# Substitutions in a minibinder against phosphoglycerate kinase

The target was an actinomycete phosphoglycerate kinase, possibly a single domain of it: MSDLHCPATLLVARHGDAEYGHPSVLSDEGGWLSDRGREQVRDLAASLRDRRVARVYTSVLQRAVESGCLAAEVLGVDSVAVDGLAEFSVGALAGRPHDDHELASVFRAWMHGDLGRFIPGGETGAEVVARYREALQSIADLHRGETVLVFSHGGVMSFVLPRIGGVVRADLVEQAFLPNCGIAEVEVDGDGFRVPSWPGSSDRAVV

The starting binder had 71 residues: SFSYLEVFMKFDDEDRFHLQFTYNLIKDRLESAYASGDEEKFKEVLQEIMGVFLRHLERKRKQLEEEEKNN

The site on the target included a loop carrying His98 and Asp99, followed by a helix running from His101 to His112. Arg14, Glu19, Arg36, Val173 and Phe177 lay elsewhere on the same surface. The binder approached with its second and third helices.

Every structure and every change in binding described here came from a computer model, and none was measured. Each step altered binder residues in the parent sequence, meaning the best design up to that point, and was compared with it.

## Step 1: His18 to tyrosine

With tyrosine in place of His18, the binder was predicted to bind more tightly. The histidine, on the second helix, had rested against the target's Ala104. Tyrosine packed against the target's Asp99 and His101 and made a hydrogen bond to the Asp99 backbone. Its longer, hydroxyl-tipped ring probably suited a spot offering both a packing surface and a polar partner. The substitution was carried forward.

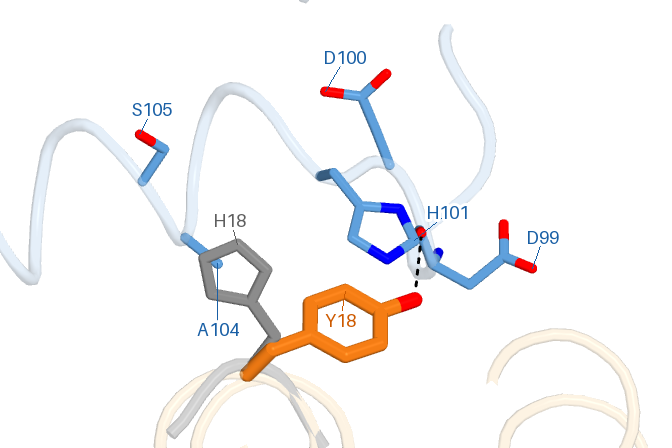
Tyrosine in place of His18 near Asp99, His101 and Ala104, with the old side chain gray, the new one orange and target residues blue. Each close-up shows one of several predicted models, with close polar atoms joined by dashes; the text counts only contacts that most of the models share.

## Step 2: Asp13 to glutamate, Ser36 to lysine

Glutamate in place of Asp13, together with lysine in place of Ser36, raised the predicted affinity. Asp13 had only grazed the target's Arg108, but glutamate, one carbon longer, formed a salt bridge with it, despite nearing the target's like-charged Glu174. Ser36 had lacked a stable partner, whereas lysine paired with the target's Glu19. Either bridge could have supplied the gain, and both substitutions entered the parent sequence.

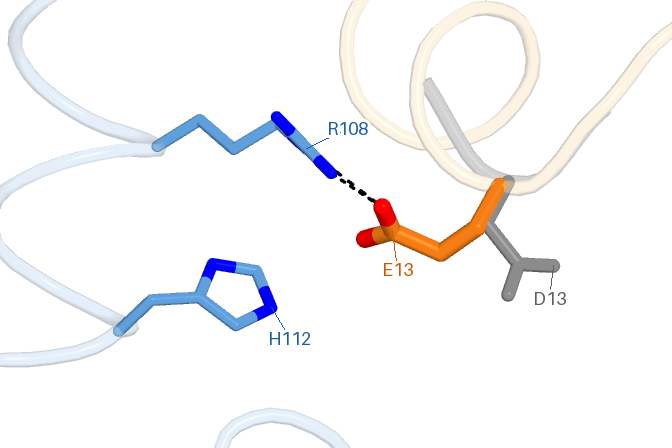
Glutamate in place of Asp13, with the target's Arg108 and His112.

## Step 3: Phe21 to isoleucine

The design with isoleucine in place of Phe21 ranked lower. The phenylalanine had lain against the target's Leu103, Ala104 and Phe107. The variant docked differently, with isoleucine against the target's Ala135 and Ser138. A smaller, branched side chain presumably could not cover the original hydrophobic patch as the ring had. Phe21 stayed.

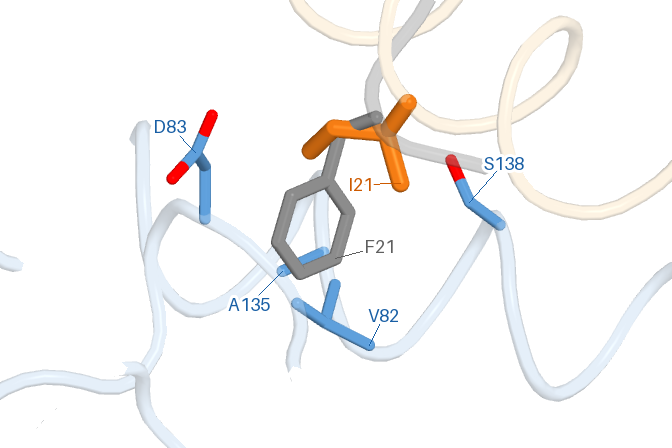
Isoleucine in place of Phe21 near the target's Ala135 and Ser138, with the old binder laid onto the new pose.

## Step 4: Arg55 to histidine, Arg59 to methionine

Computed binding went down with histidine in place of Arg55 and methionine in place of Arg59, both on the third helix. Arg55 had formed a salt bridge with the target's Asp99, which the shorter, mostly neutral histidine hardly reached. Arg59 had packed against and hydrogen bonded to the target's His101, while methionine found no lasting contact. Gains elsewhere, including a hydrogen bond from binder Ser32 to target Asp17, evidently did not compensate. The pair was discarded.

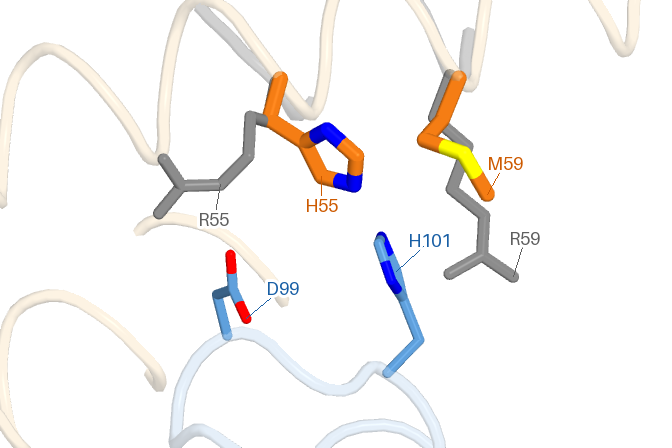
Histidine in place of Arg55 and methionine in place of Arg59, with the target's Asp99 and His101.

## Step 5: Glu13 to tryptophan, Arg59 to asparagine

Tryptophan in place of Glu13, combined with asparagine in place of Arg59, was computed to be highly unfavorable. Tryptophan lay against the target's Arg108 and His112 but could not form a salt bridge, although binder Glu14 now made one with Arg108. The short asparagine only brushed the target's His101, and binder His56 lost its hydrogen bond to that residue. With two regions disturbed, the blame could not be divided, and neither substitution was kept.

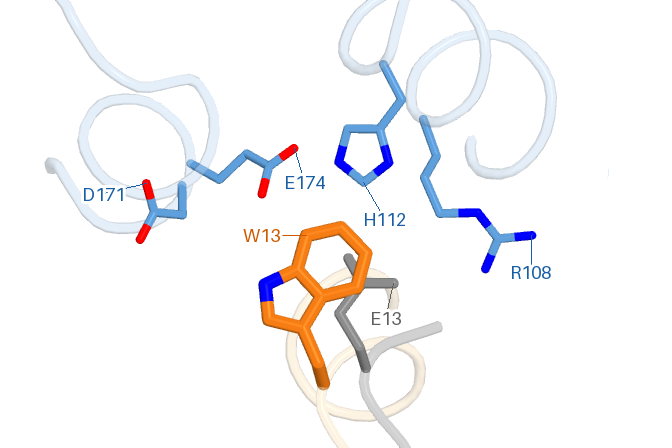
Tryptophan in place of Glu13, near the target's Arg108, His112 and Glu174.

## Step 6: Ile26 to leucine

Leucine in place of Ile26 lowered the predicted affinity. Isoleucine had made only glancing contact with the target's His98, and leucine packed against it. Binder Lys27 also ceased to sit close to the target's like-charged Arg14. Both changes looked helpful, so the contacts did not explain the result. The parent sequence kept Ile26.

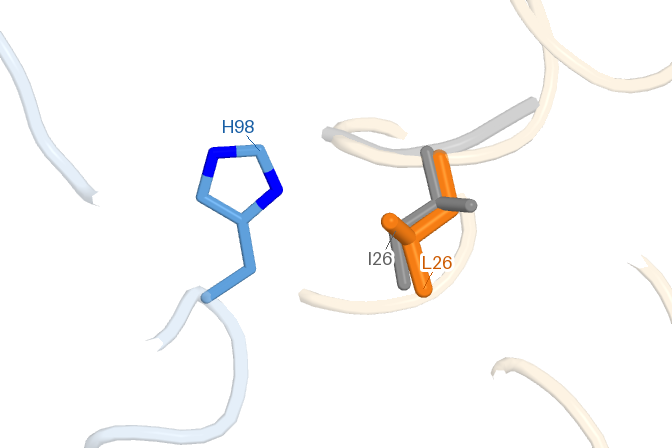
Leucine in place of Ile26, beside the target's His98.

## Step 7: Tyr18 to asparagine, Ser32 to tyrosine

A binder with asparagine in place of Tyr18 and tyrosine in place of Ser32 ranked far lower. The model could not dock it reliably, so no new contacts could be read. Asparagine may have been too small to preserve the contacts of Tyr18 with the target's Asp99, His101 and Ala104. Alternatively, a bulky ring may have crowded the target's Asp17 and Arg36, which Ser32 had lightly touched. Both substitutions were dropped.

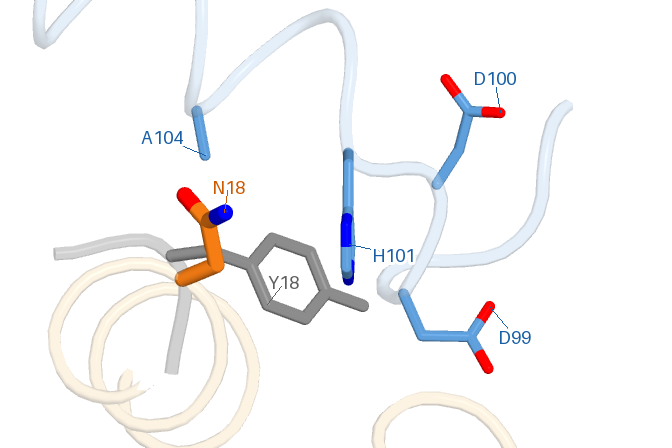
Asparagine in place of Tyr18, with the target's Asp99, His101 and Ala104.

## Step 8: Glu14 to aspartate, Glu48 to arginine

Computed binding fell sharply with aspartate in place of Glu14 and arginine in place of Glu48. In the parent sequence, Glu14 had packed against the target's Arg108, and Glu48, on the third helix, had skimmed the target's Ser24. The variant had no dependable placement. Shortening one side chain or reversing the other's charge could have been responsible, and neither change was retained.

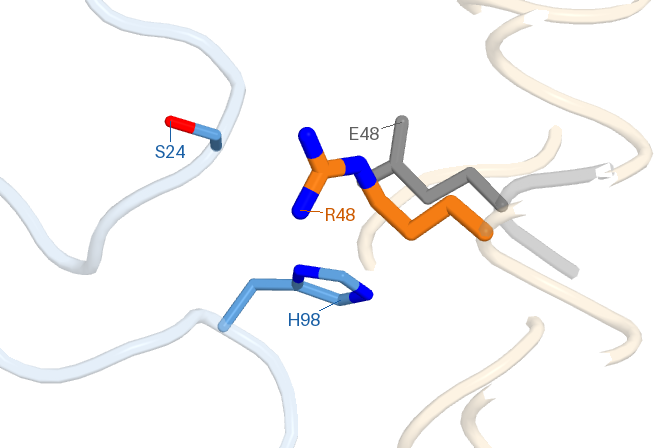
Arginine in place of Glu48, with the target's Ser24 and His98.

## Step 9: His56 to glutamine

Glutamine in place of His56 left the predicted affinity essentially unchanged. Both side chains hydrogen bonded to the target's His101. Their polar groups have a similar reach, which probably let one stand in for the other. With nothing gained, His56 remained.

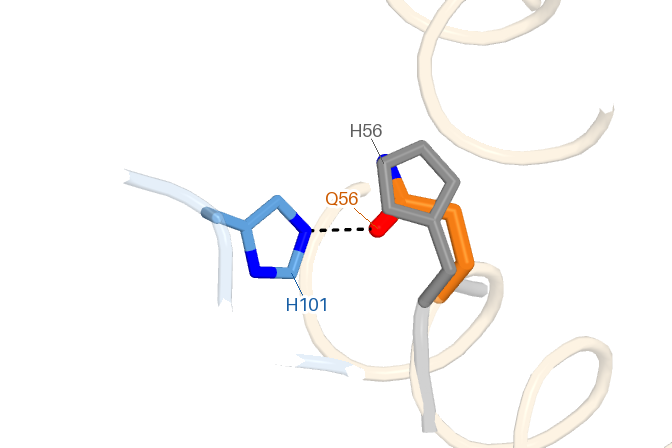
Glutamine in place of His56, beside the target's His101.

## Step 10: Glu14 to phenylalanine, Glu31 to glutamine

With phenylalanine in place of Glu14 and glutamine in place of Glu31, the binder was predicted to bind much more weakly. The ring still packed against the target's Arg108 and added Ser105, while position 31 lost its faint contact with the target's Arg36. Binder Phe17 also came away from target Met111, and binder Leu25 from target His98. The second helix may have seated less well, but neither substitution could be singled out. The parent sequence stood.

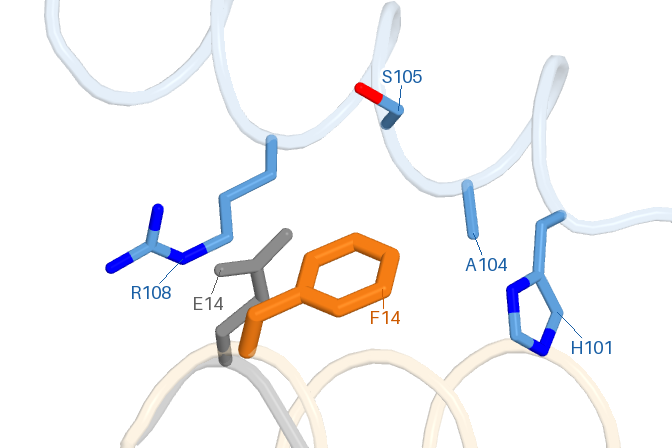
Phenylalanine in place of Glu14, near the target's Ala104, Ser105 and Arg108.

## Step 11: Glu13 to threonine

Threonine in place of Glu13 sent computed binding far down. A hydrogen bond replaced the salt bridge to the target's Arg108, and a new bridge between binder Glu31 and target Arg36 did not rescue the design. Taken with the aspartate and tryptophan variants, this suggested that position 13 needed both a negative charge and the length to deliver it. Glu13 was retained.

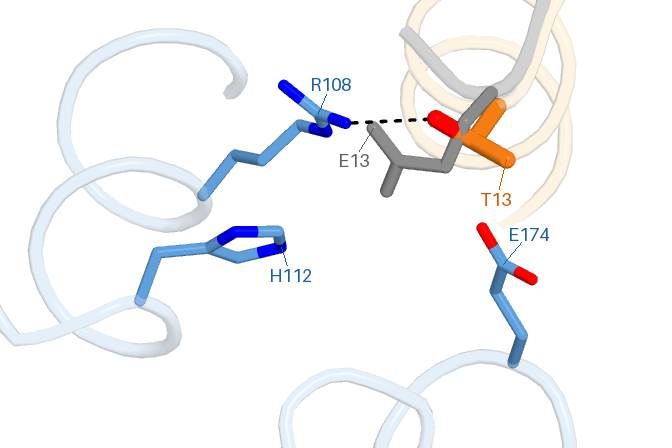
Threonine in place of Glu13, with the target's Arg108, His112 and Glu174.

## Step 12: Glu14 to alanine

Predicted affinity was much lower with alanine in place of Glu14, and the model found no convincing arrangement for the complex. This lone substitution showed that Glu14 mattered, although its contact with the target's Arg108 had been packing, not a salt bridge. A long acidic side chain probably suited that basic neighbor, which would also fit the paired variants carrying aspartate or phenylalanine. Glu14 stayed.

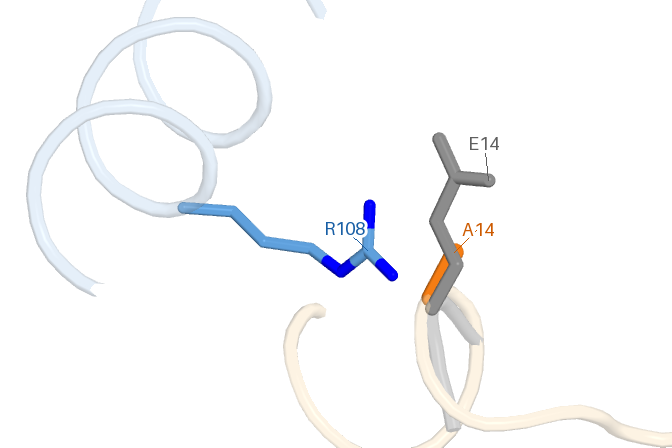
Alanine in place of Glu14 near the target's Arg108, with the variant laid onto the earlier design's pose.

## Step 13: Glu31 to glutamine, Ala35 to valine

Glutamine in place of Glu31, along with valine in place of Ala35, was computed to be unfavorable. Both original residues had lightly touched the target's Arg36. Valine packed against it, whereas glutamine lost contact. Removing a negative charge near arginine may have cost more than the packing returned, but neither substitution was tested alone. Both were set aside.

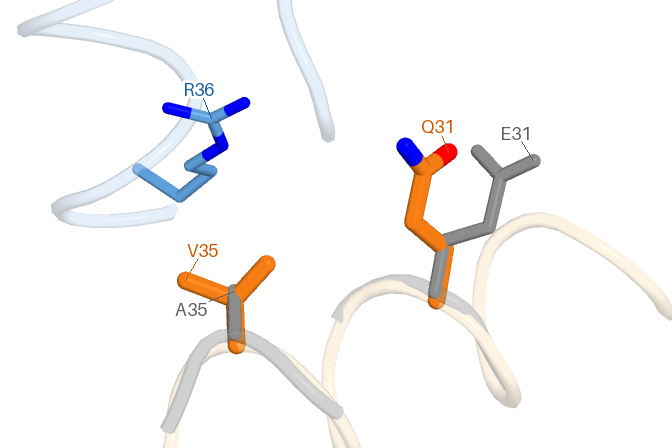
Valine in place of Ala35 and glutamine in place of Glu31, with the target's Arg36.

## Step 14: Arg59 to tyrosine

The design with tyrosine in place of Arg59 ranked higher. Arginine had both hydrogen bonded to and packed against the target's His101, and tyrosine kept only the packing. The hydrogen bond therefore appeared dispensable, and a large uncharged side chain may have made a better neighbor for the histidine ring. Tyr59 joined the parent sequence.

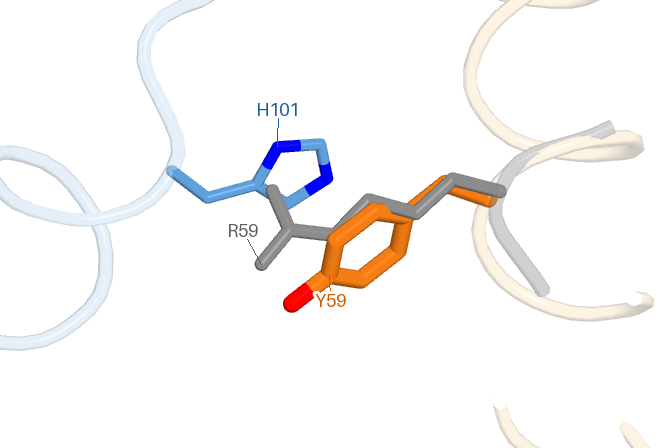
Tyrosine in place of Arg59, beside the target's His101.

## Step 15: Phe2 to tyrosine

Computed binding held about level with tyrosine in place of Phe2. Neither residue, in a loop at the binder's amino terminus, made sustained contact with the target, so the added hydroxyl presumably had nothing to engage. The substitution was not adopted.

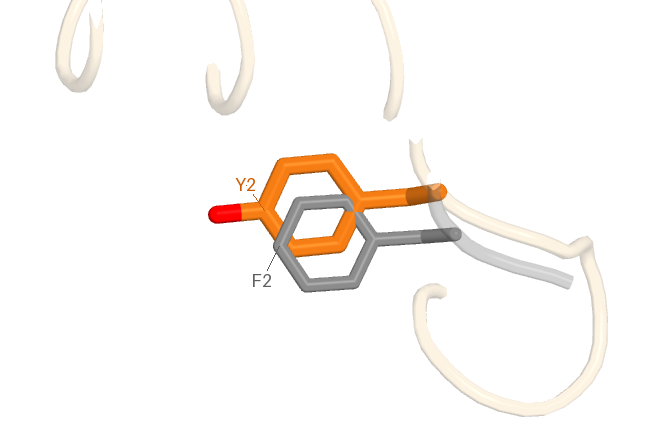
Tyrosine in place of Phe2, with no target residue close enough to be drawn.

## Step 16: Tyr59 to methionine

Methionine in place of Tyr59 ranked about the same. It too packed against the target's His101, suggesting that an aromatic ring was not required. This variant differed from that of step 4 only in having Arg55, so the earlier loss could be traced to histidine at position 55. The parent sequence kept Tyr59.

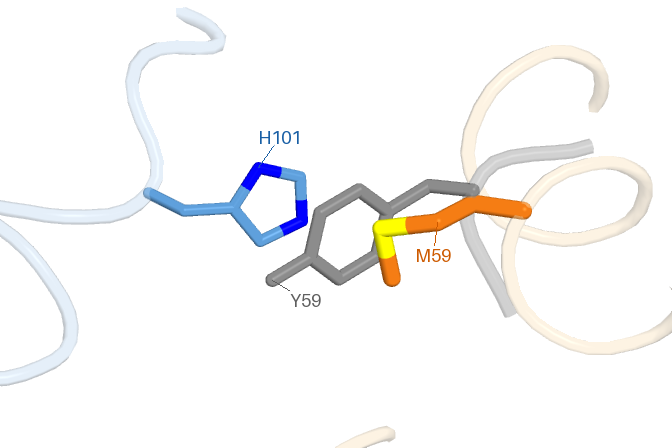
Methionine in place of Tyr59, beside the target's His101.

## Step 17: Lys27 to phenylalanine

With phenylalanine in place of Lys27, the binder was predicted to bind more weakly. Both side chains, on the second helix, packed against the target's Phe177, and the variant gained a salt bridge from binder Glu31 to target Arg36. These contacts offered no clear reason for the decline. Lys27 was kept.

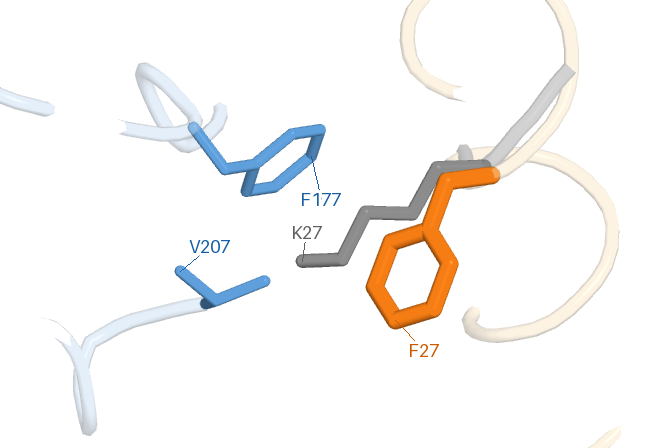
Phenylalanine in place of Lys27, with the target's Phe177 and Val207.

## The resulting design

The best design overall came from step 14: SFSYLEVFMKFDEEDRFYLQFTYNLIKDRLESAYAKGDEEKFKEVLQEIMGVFLRHLEYKRKQLEEEEKNN

It carried Glu13, Tyr18, Lys36 and Tyr59 as its changes from the start. It ranked far higher than the starting binder, and its interface was modelled with confidence.

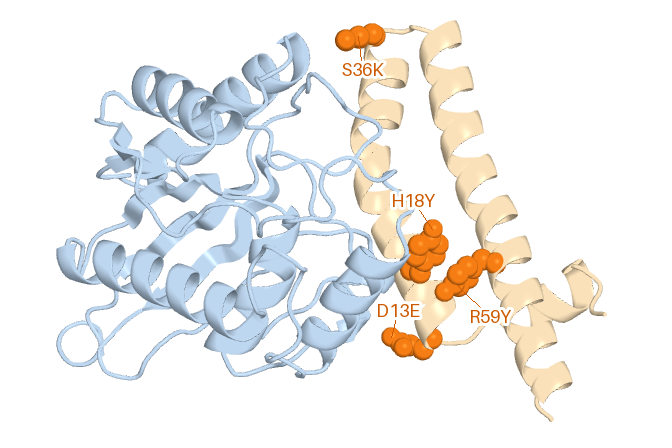
The whole final complex, with the target pale blue, the binder pale orange and the side chains that differ from the start as orange spheres.

## What the predictions favored for this target

On the binder's second helix, the predictions favored glutamates at positions 13 and 14 beside the target's Arg108, and phenylalanine at 21 over the target's Leu103, Ala104 and Phe107. Tyrosine at 18 offered both packing and a hydrogen bond to the target's Asp99 backbone. Binder Phe17 covered the target's Phe107, Met111 and Val173, and binder Asp28 and Lys36 paired with the target's Arg14 and Glu19, although none of these three was varied alone.

On the third helix, they favored arginine at 55 opposite the target's Asp99. Beside the target's His101, position 56 accepted a hydrogen-bonding histidine or glutamine, and position 59 did best with a large uncharged side chain, tyrosine or methionine.

The changes to avoid were shortening or neutralizing the glutamates facing the target's Arg108, removing the ring at binder position 21 and giving up the salt bridge at 55. Nor did the predictions reward hydrophobic packing for its own sake, since leucine at 26 and phenylalanine at 27 both touched the target yet lowered computed binding.